# Substitutions in a minibinder against a type III secretion chaperone

The target is a type III secretion system chaperone from Pseudomonadota, possibly one domain of it. Such chaperones typically hold bacterial effector proteins before export.

Target sequence: MNANLATRYGALNKILESLGMTLSDTEQCAGEGGYRIDFEKNFTIELQHLGGSDCRVSARIFSLGKSLQVQENQIKLALALFGELKNDMPDGVSTAISNHDNCLRLCVEIVSENKDIIMSQFQDFVHVAFAYKQTYFQHKGMT

The starting design is a 67-residue minibinder.

Starting sequence: MNIEEMSREEAQELYDEVKDRLDNADPNTDIDDVIRDIVIYLRLGKRLYADIDLWVPFDPWVAKVQA

Backbone model:
């Protein structure tokens, strides 16, 4: 296990400790400063250290297709659902495309040093991201 | 315009133009045009900046047309 990041990083370290994880088991899956957490039902959360105490938490929702038309349709649906569900989401949740794997993600940045606040924000994010992913694929299956 | 046929210089110019259009969108802008520009921006970014871990948040652009 690579312990150097665990001793220096606030929110990311506190999340991993609360989940019973260490830094070194996951760095290889997400590159430098990043950690992947796999939940049941093929749901993956990534944690990325941003510097200081800050951590970006993201959930991969879907991979963009190949054609322009498919990509436009995917983004149109994702944005429509985000608009419908945003009022039920924690403040600061956003949508983004990660260039390295061409995926649409929900993201939040956790900027607290308080362990209880960090874990509450993390847990709230995981719950809404899972619901968003399920809703996206329900709507895609209907079309 | 066909992205695959552009020179790198043409791709960079379009990337900057699309970014400017997205940044200057307003409530009169058609949301379908924003979505198309987002896709063009993503594809150009992947071509131009493949070695950088870019994250492209697009909520701010969509919020401009939903005001």
């Amino acid at each position: 296990m690579n312990a150097n990041l665990a001793t220096r990083y606030g929110a990311l370290n506190k999340i991993l400790e609360s989940l019973g994880m260490t830094l070194s088991d996951t760095e290889q899956c997400a590159g430098e400063g990043g950690y992947r957490i796999d939940f049941e039902k093929n749901f993956t959360i990534e944690l990325q250290h941003l510097g200081g105490s800050d951590c970006r938490v993201s959930a991969r929702i879907f991979s963009l297709g190949k054609s322009l038309q498919v990509q436009e349709n995917q983004i149109k649906l994702a944005l429509a659902l985000f608009g419908e569900l945003k009022n039920d989401m924690p403040d600061g949740v956003s949508t983004a495309i990660s260039n390295h794997d061409n995926c649409l993600r929900l993201c939040v940045e956790i900027v607290s040093e308080n362990k209880d606040i960090i874990m509450s924000q993390f847990q709230d994010f995981v719950h809404v991201a899972f619901a968003y992913k399920q809703t996206y694929f329900q709507h895609k299956g209907m079309t | 315009m066909n992205i695959e046929e552009m020179s790198r210089e043409e791709a960079q110019e379009l990337y900057d133009e699309v970014k400017d259009r997205l940044d200057n969108a307003d409530p009169n802008t058609d949301i379908d045009d924003v979505i198309r520009d987002i896709v063009i921006y993503l594809r150009l970014g992947k071509r131009l900046y493949a070695d950088i871990d870019l994250w492209v948040p697009f909520d701010p652009w969509v919020a401009k047309v939903q005001a």

The structures and binding effects described here are all computed estimates, and only experiments could confirm them.

In the starting model, the binder's helix 2 lay against helical residues of the target. Asp32 formed a salt bridge with the target's Lys76, and Arg36 formed one with its Glu72. Ile35 and Val39 added nonpolar contacts nearby, while Arg43 hydrogen-bonded to Gln71 and the backbone of Lys66. Further along, binder residues 53 to 56 ran beside the target's Ile97 to His100, with Trp55 reaching across to Arg56 and Arg105. Phe58 sat among Leu79, Thr95, Ile97 and Leu104, and Asp59 hydrogen-bonded to Thr95.

Each variant below is compared with "the reference", meaning the best-ranked design up to that point.

## I35D, R36N, F58L

Once I35D, R36N and F58L were made, the binder was predicted to grip the target far more loosely than the reference. Ile35 had touched the target's Glu72, Ile75 and Lys76, Arg36 had paired with Glu72, and Phe58 had filled a nonpolar site. The model found no reliable placement for the new side chains, so their contacts can't be read. One likely factor is that Asp35 put a negative charge near Glu72, but the substitutions weren't separated. The reference was unchanged.

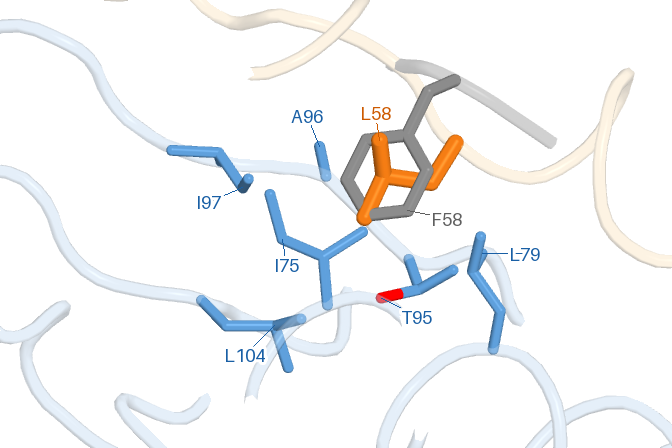
Close-up of F58L, with the old side chain in gray, the new one in orange and target residues Ile75, Leu79, Thr95, Ala96, Ile97 and Leu104 in blue. Here and below, any dashes link polar atoms that lie close in one sampled model; the text goes by what most predictions agree on, which may be fewer bonds.

## L42H, G45S, L54V

L42H, G45S, L54V: a better binder, by prediction. On helix 2, Leu42 had touched only the target's Ile97. His42 kept that contact, added Leu64 and Asn99, and hydrogen-bonded to Asn99 and Asn102. Ser45 stayed at the edge of Asn99, much as Gly45 had. On strand 1, Val54 lost the backbone pairing that Leu54 had made with Asn99. The polar histidine probably suited the two asparagines, though the trio was tested only together. All three substitutions were carried into the new reference.

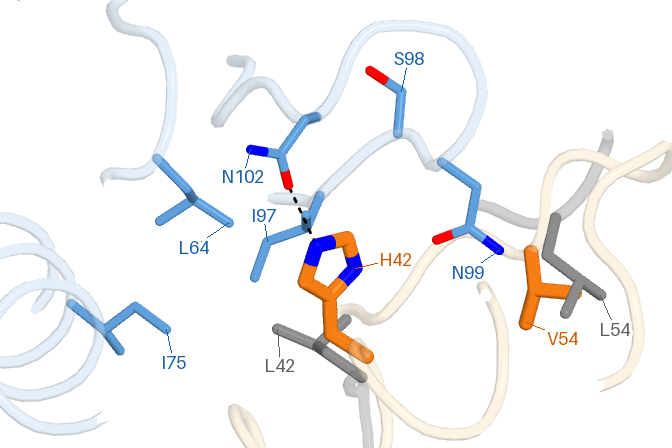
Close-up of L42H and L54V, with target residues Leu64, Ile75, Ile97, Ser98, Asn99 and Asn102.

## K46Q, V56L, F58P

Variant K46Q, V56L, F58P behaved as a compromised binder in the predictions. Gln46, on helix 2, gained hydrogen bonds to the target's Asn102 and the backbone of Asn99. Leu56 still touched Ile97 but lost the backbone pairing Val56 had made there. Pro58 touched only Ser94, whereas Phe58 had covered Ile75, Leu79, Thr95 and Leu104. Proline is smaller and not aromatic, so it probably filled that nonpolar site poorly. The reference stayed as it was.

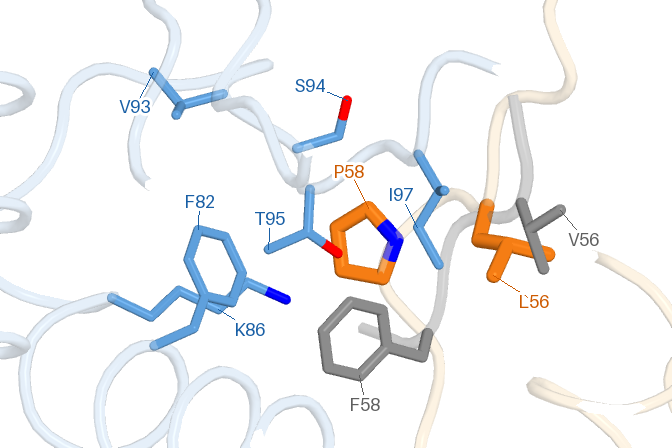
Close-up of F58P and V56L, the old binder laid onto the new pose, with target residues Phe82, Lys86, Val93, Ser94, Thr95 and Ile97.

## I31E, A50P, D53G

Taken on its own, the I31E, A50P, D53G variant may well bind the target less tightly than the reference, according to the model. Residues 31 (helix 2) and 50 (a loop) had no steady target contact before or after. Asp53, on strand 1, had hydrogen-bonded to the target's His100 through both its side chain and its backbone, and Gly53 kept none of this. Glycine has no side chain to replace those bonds, which may explain the loss. None of the three was kept.

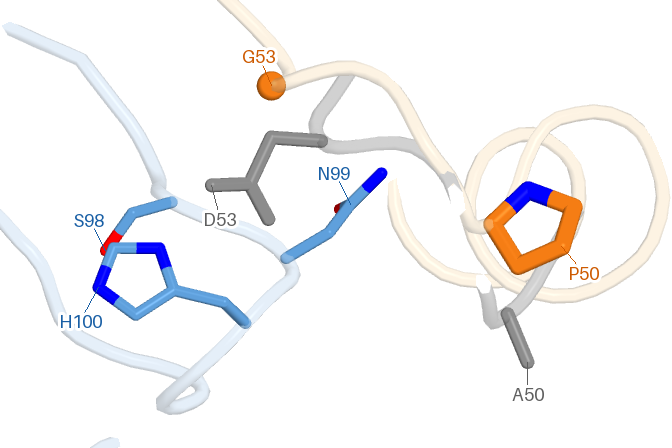
Close-up of D53G and A50P, with target residues Ser98, Asn99 and His100.

## D32K, I35H, V62I

With D32K, I35H and V62I in place, the binder was predicted to hold the target much more loosely than the reference. Asp32 had formed a salt bridge with the target's Lys76, and Lys32 found no steady partner. His35 kept only Lys76 of the contacts Ile35 had made with Glu72, Ile75, Lys76 and Leu79. On helix 3, residue 62 shifted from Phe82 to Leu79. Placing lysine near another lysine likely hurt, since like charges repel, but the shares of the three can't be separated. The reference stood.

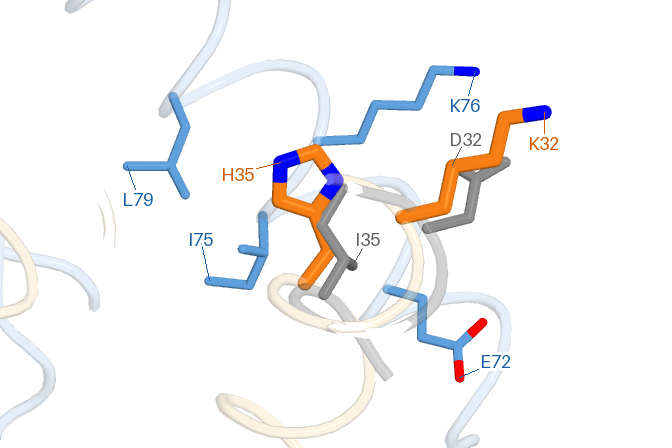
Close-up of I35H and D32K, with target residues Glu72, Ile75, Lys76 and Leu79.

## S45K, V54I

S45K, V54I: a worse binder, as modelled. Both new side chains made only slight contact at their sites, as the old ones had. The larger changes were next door: His42 lost its hydrogen bond and its packing against the target's Asn99, and Val56 lost its backbone pairing with Ile97. Lysine is longer than serine and charged, so it may have disturbed the surroundings of Asn99, though this pair doesn't isolate it. Neither substitution was carried forward.

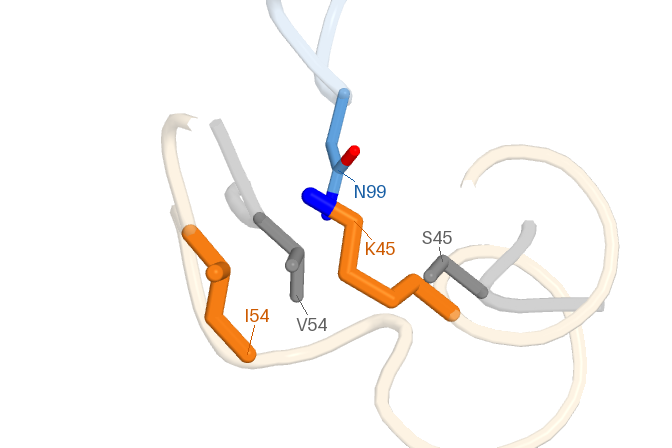
Close-up of V54I and S45K, with target residue Asn99.

## R36V, V39E

Variant R36V, V39E behaved as a badly compromised binder in the computed ranking. Both positions lie on helix 2. Arg36 had formed a salt bridge with the target's Glu72, and Val39 had rested on Leu68, Gln71 and Glu72. No dependable placement emerged for the replacements. The pair removed a positive charge near Glu72 and added a negative one, which probably worked against binding. The reference did not change.

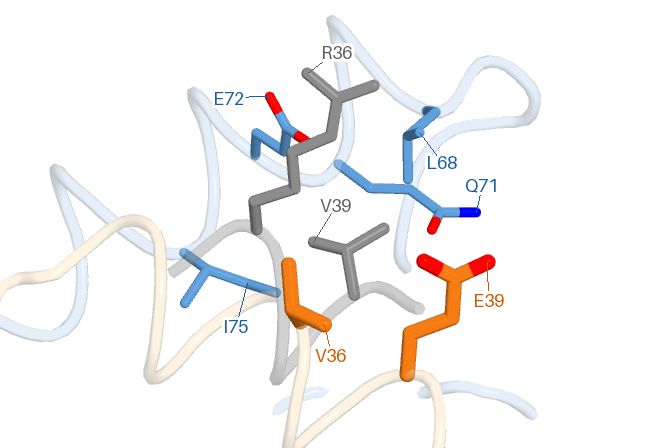
Close-up of V39E and R36V, with target residues Leu68, Gln71, Glu72 and Ile75.

## R36N, D59H

The R36N, D59H variant, taken by itself, may well bind less tightly than the reference, the model suggested. Asn36 kept a hydrogen bond to the target's Glu72 but, being neutral, lost the salt bridge. On helix 3, Asp59 had hydrogen-bonded to Thr95 and touched Ser94, while His59 only grazed them. Both exchanges weakened polar contacts, and either could account for the drop. The reference kept Arg36 and Asp59.

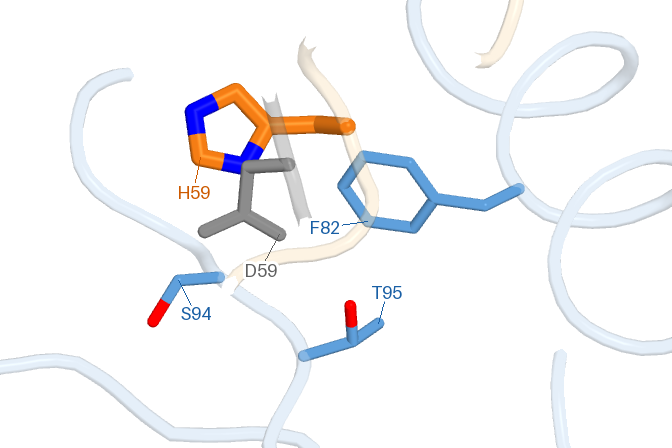
Close-up of D59H, with target residues Phe82, Ser94 and Thr95.

## I35L, D53E, V54A

After I35L, D53E and V54A, the binder was expected to grip the target far more loosely than the reference did. Leu35 kept Ile75 and Lys76 but lost Glu72 and Leu79. Glu53 formed a new salt bridge with the target's Arg56 while giving up the contacts Asp53 had made with His100. Ala54 still touched its neighbors lightly, and Val56 lost its backbone pairing with Ile97. The new salt bridge evidently didn't compensate, but the contacts don't show which substitution cost most. All three were dropped.

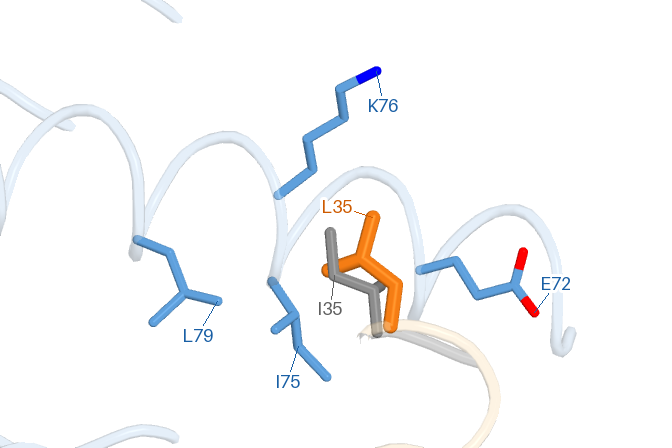
Close-up of I35L, with target residues Glu72, Ile75, Lys76 and Leu79.

## Y49L, V56G

Y49L, V56G: a worse binder, on the model's estimate. Residue 49, in a loop, had no steady target contact either way. Val56 had paired backbone to backbone with the target's Ile97, and Gly56 made no steady contact. Nearby, Phe58 lost Ile75, Thr95 and Leu104, although Ile38 gained Ile75. Glycine offers no nonpolar side chain and is more flexible, which may have loosened this stretch. The reference was retained.

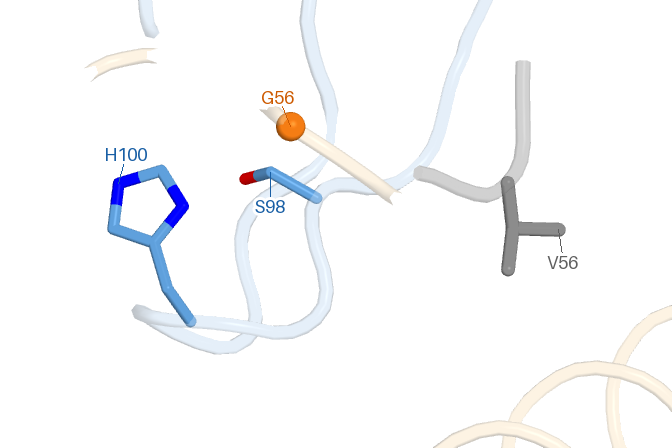
Close-up of V56G, the old binder laid onto the new pose, with target residues Ser98 and His100.

## S45F, F58Y, V62I

Variant S45F, F58Y, V62I behaved as a much poorer binder in the predictions. Phe45 still made only slight contact with the target's Asn99. Tyr58 touched Ile97 alone, losing Ile75, Leu79, Thr95 and Leu104. Ile62 lost Phe82, and Asp59 lost its contact with Ser94. Tyrosine is aromatic like phenylalanine, but its polar hydroxyl probably fitted the mostly nonpolar site less well. The three changes weren't tested apart, and the reference remained.

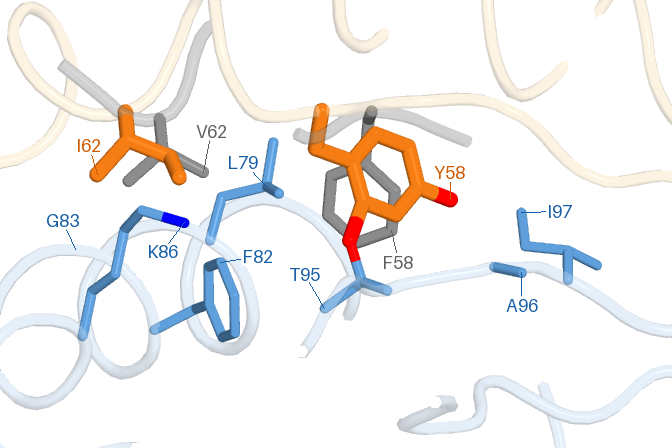
Close-up of F58Y and V62I, with target residues Leu79, Phe82, Gly83, Lys86, Thr95, Ala96 and Ile97.

## K46Q, A50P, W55E

Taken as a set, the K46Q, A50P, W55E variant may well bind the target more tightly than the reference, by prediction. Gln46 hydrogen-bonded to the target's Asn102 and to the backbone of Asn99, where Lys46 had only packed against Asn99. Pro50 lightly touched Asn99 and His100. Glu55 gave up Trp55's broad contacts for slight ones with Ser94, Thr95 and Ala96. Elsewhere, Phe58 gained Ala78 and Asp59 a salt bridge with Lys86. Glutamine's ability to hydrogen-bond may have helped, but the gain belongs to the set. All three joined the reference.

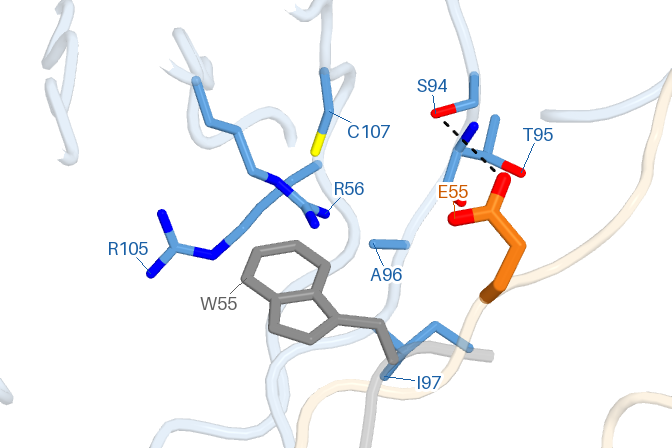
Close-up of W55E, with target residues Arg56, Ser94, Thr95, Ala96, Ile97, Arg105 and Cys107.

## V54I, F58P

With V54I and F58P made, the binder was predicted to hold on far more loosely than the reference. Ile54 kept the backbone pairing with the target's Ile97 and added side-chain contact there. Pro58 touched nothing steadily, where Phe58 had met Ile75, Ala78, Leu79, Phe82, Thr95 and Leu104. Losing a large aromatic group from a nonpolar site is the likelier cause. The reference kept Val54 and Phe58.

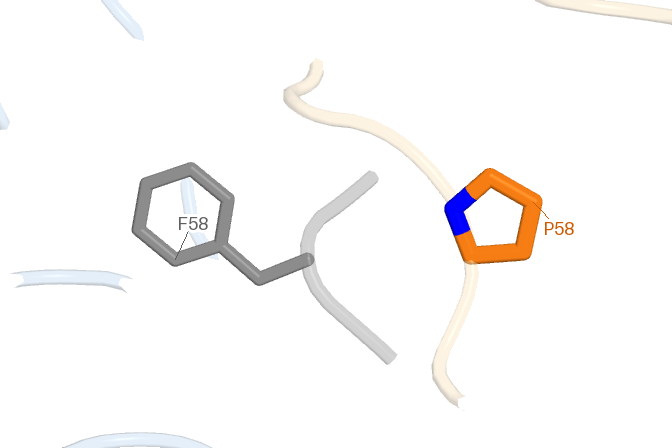
Close-up of F58P, the old binder laid onto the new pose, with no target residue close enough to be drawn.

## P50L, E55A

P50L, E55A: a worse binder, so far as the model can tell. Leu50 gained a hydrogen bond from its backbone to the target's Asn99. Ala55 kept slight contacts with Thr95 and Ala96 but lost Ser94. Alanine is smaller than glutamate and uncharged, which may matter on a surface that includes Arg56, though Pro50 changed as well. Both substitutions were set aside.

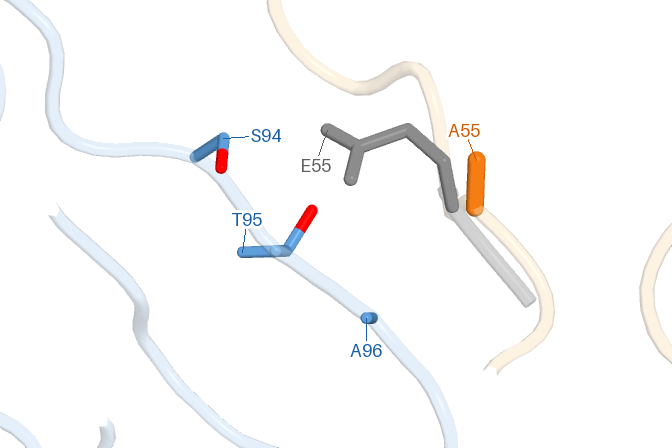
Close-up of E55A, with target residues Ser94, Thr95 and Ala96.

## A11L, D53G, F58P

Variant A11L, D53G, F58P behaved as a compromised binder in the model. Residue 11, on helix 1, had no steady target contact in either form. Gly53 exchanged Asp53's contact with the target's Ser98 for slight ones with Ile97, Ser98 and Asn99. Pro58 again lost all of Phe58's contacts. The missing aromatic bulk is the most visible change and a plausible reason. The reference was unaltered.

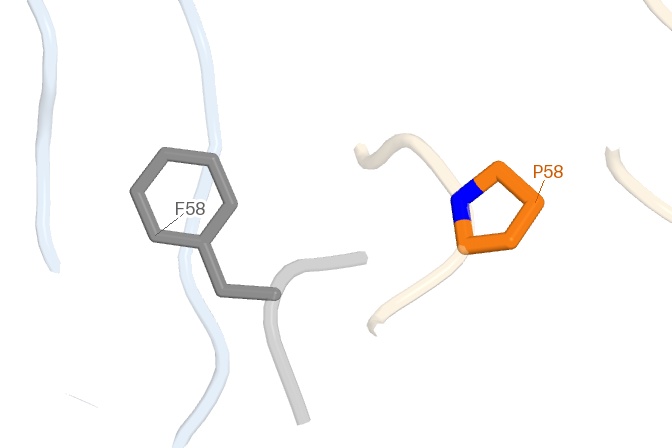
Close-up of F58P, the old binder laid onto the new pose, with no target residue close enough to be drawn.

## D53G, V54I

The D53G, V54I variant, judged alone, may well bind the target about as tightly as the reference, according to the predictions. Gly53 made only slight contacts. Ile54 kept its backbone pairing with the target's Ile97 and added side-chain contact, and Ser45 gained a hydrogen bond to Asn99. Phe58, however, lost Leu104. These small gains and losses may have offset each other. The reference was not replaced.

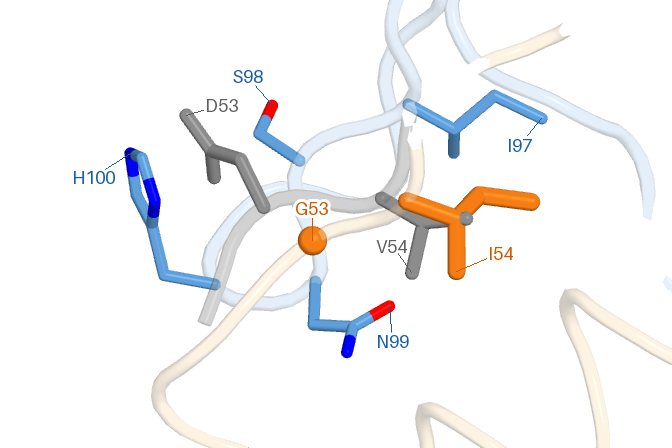
Close-up of D53G and V54I, with target residues Ile97, Ser98, Asn99 and His100.

## D53G, V54I, V56I

With D53G, V54I and V56I together, the binder was predicted to grip the target about as tightly as the reference. Ile56 kept everything Val56 had: backbone hydrogen bonding with the target's Thr95 and contact with Ile97. Ser45 again gained Asn99, while Phe58 lost Ile75 and Leu104. Valine and isoleucine are both nonpolar and similar in shape, which fits the small effect. The reference stayed.

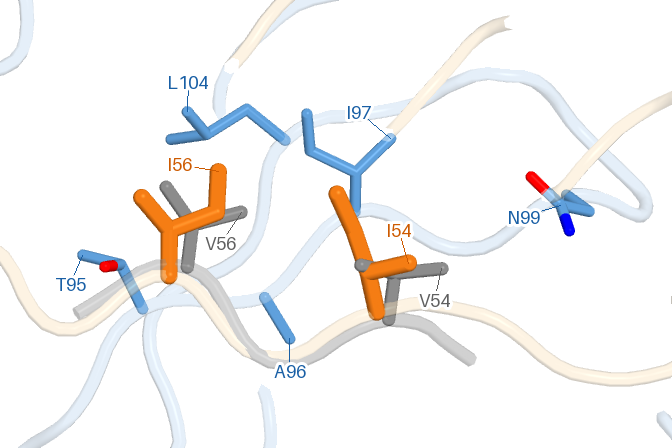
Close-up of V56I and V54I, with target residues Thr95, Ala96, Ile97, Asn99 and Leu104.

## I31E, I52G, V54I

I31E, I52G, V54I: no real change in predicted binding. Glu31 still touched the target's Leu79, as Ile31 had. Gly52 kept its backbone hydrogen bonding to Asn99 and added mutual backbone pairing there. Ile54 again added contact with Ile97. Position 52 works through its backbone, so losing isoleucine's side chain may have cost little. None of these was carried forward.

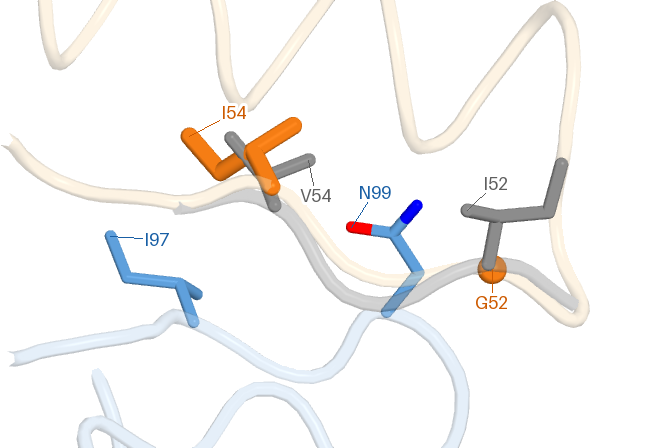
Close-up of V54I and I52G, with target residues Ile97 and Asn99.

## I52G, D53G

Variant I52G, D53G behaved as an improved binder in the predictions. Gly52 paired backbone to backbone with the target's Asn99, Ser45 gained a hydrogen bond to Asn99, and Val54 gained contact with Ile97. Gly53 touched Ile97, Ser98 and Asn99 only lightly. Two neighboring glycines add flexibility, which may have let the backbone settle against the target, but neither was tested alone. Both entered the reference.

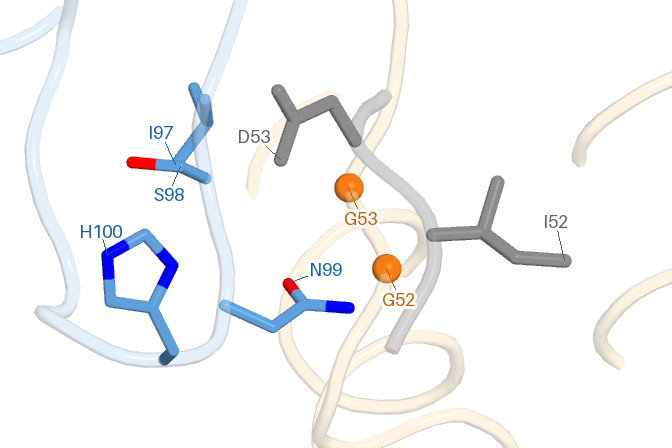
Close-up of D53G and I52G, with target residues Ile97, Ser98, Asn99 and His100.

## The resulting design

That last variant was the overall best, and it was predicted to bind far better than the starting design. It carries L42H, G45S, K46Q, A50P, I52G, D53G, L54V and W55E.

Final sequence: MNIEEMSREEAQELYDEVKDRLDNADPNTDIDDVIRDIVIYHRLSQRLYPDGGVEVPFDPWVAKVQA

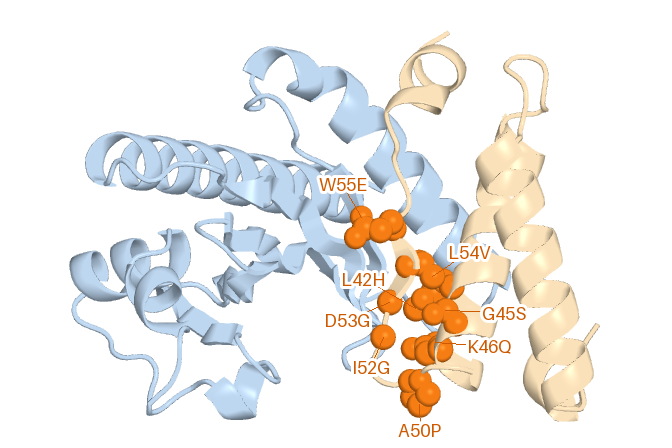
The whole final complex, with the target in pale blue, the binder in pale orange and the side chains that differ from the start as orange spheres.

## What this target wants from a binder

The predictions favor keeping helix 2 matched to the target's charges: an acid at 32 facing Lys76, arginine at 36 facing Glu72, and nonpolar side chains at 35 and 39. Every variant that altered these positions ranked lower, though always with several changes at once.

Around the target's Asn99 and Asn102, they favor polar groups that can hydrogen-bond: His42, Ser45 and Gln46. Lysine or phenylalanine at 45 appeared only in weaker variants. Gln46 also appeared in one weaker variant, alongside F58P, so it doesn't guarantee a gain.

Position 58 calls for phenylalanine. Leucine, proline and tyrosine all came with losses, and proline did so in several different combinations.

Between 52 and 56, backbone pairing with Thr95, Ile97 and Asn99 seems to matter most. Glycines at 52 and 53 were favored together in the final context, although D53G had accompanied a loss in the earlier one. Valine or isoleucine looks acceptable at 54 and 56, while glycine at 56 is best avoided.

Acids at 55 and 59 suit the nearby Arg56 and Lys86, with which they form salt bridges in the final model. The evidence at both positions comes from combined changes, so testing these substitutions singly would be a useful next step.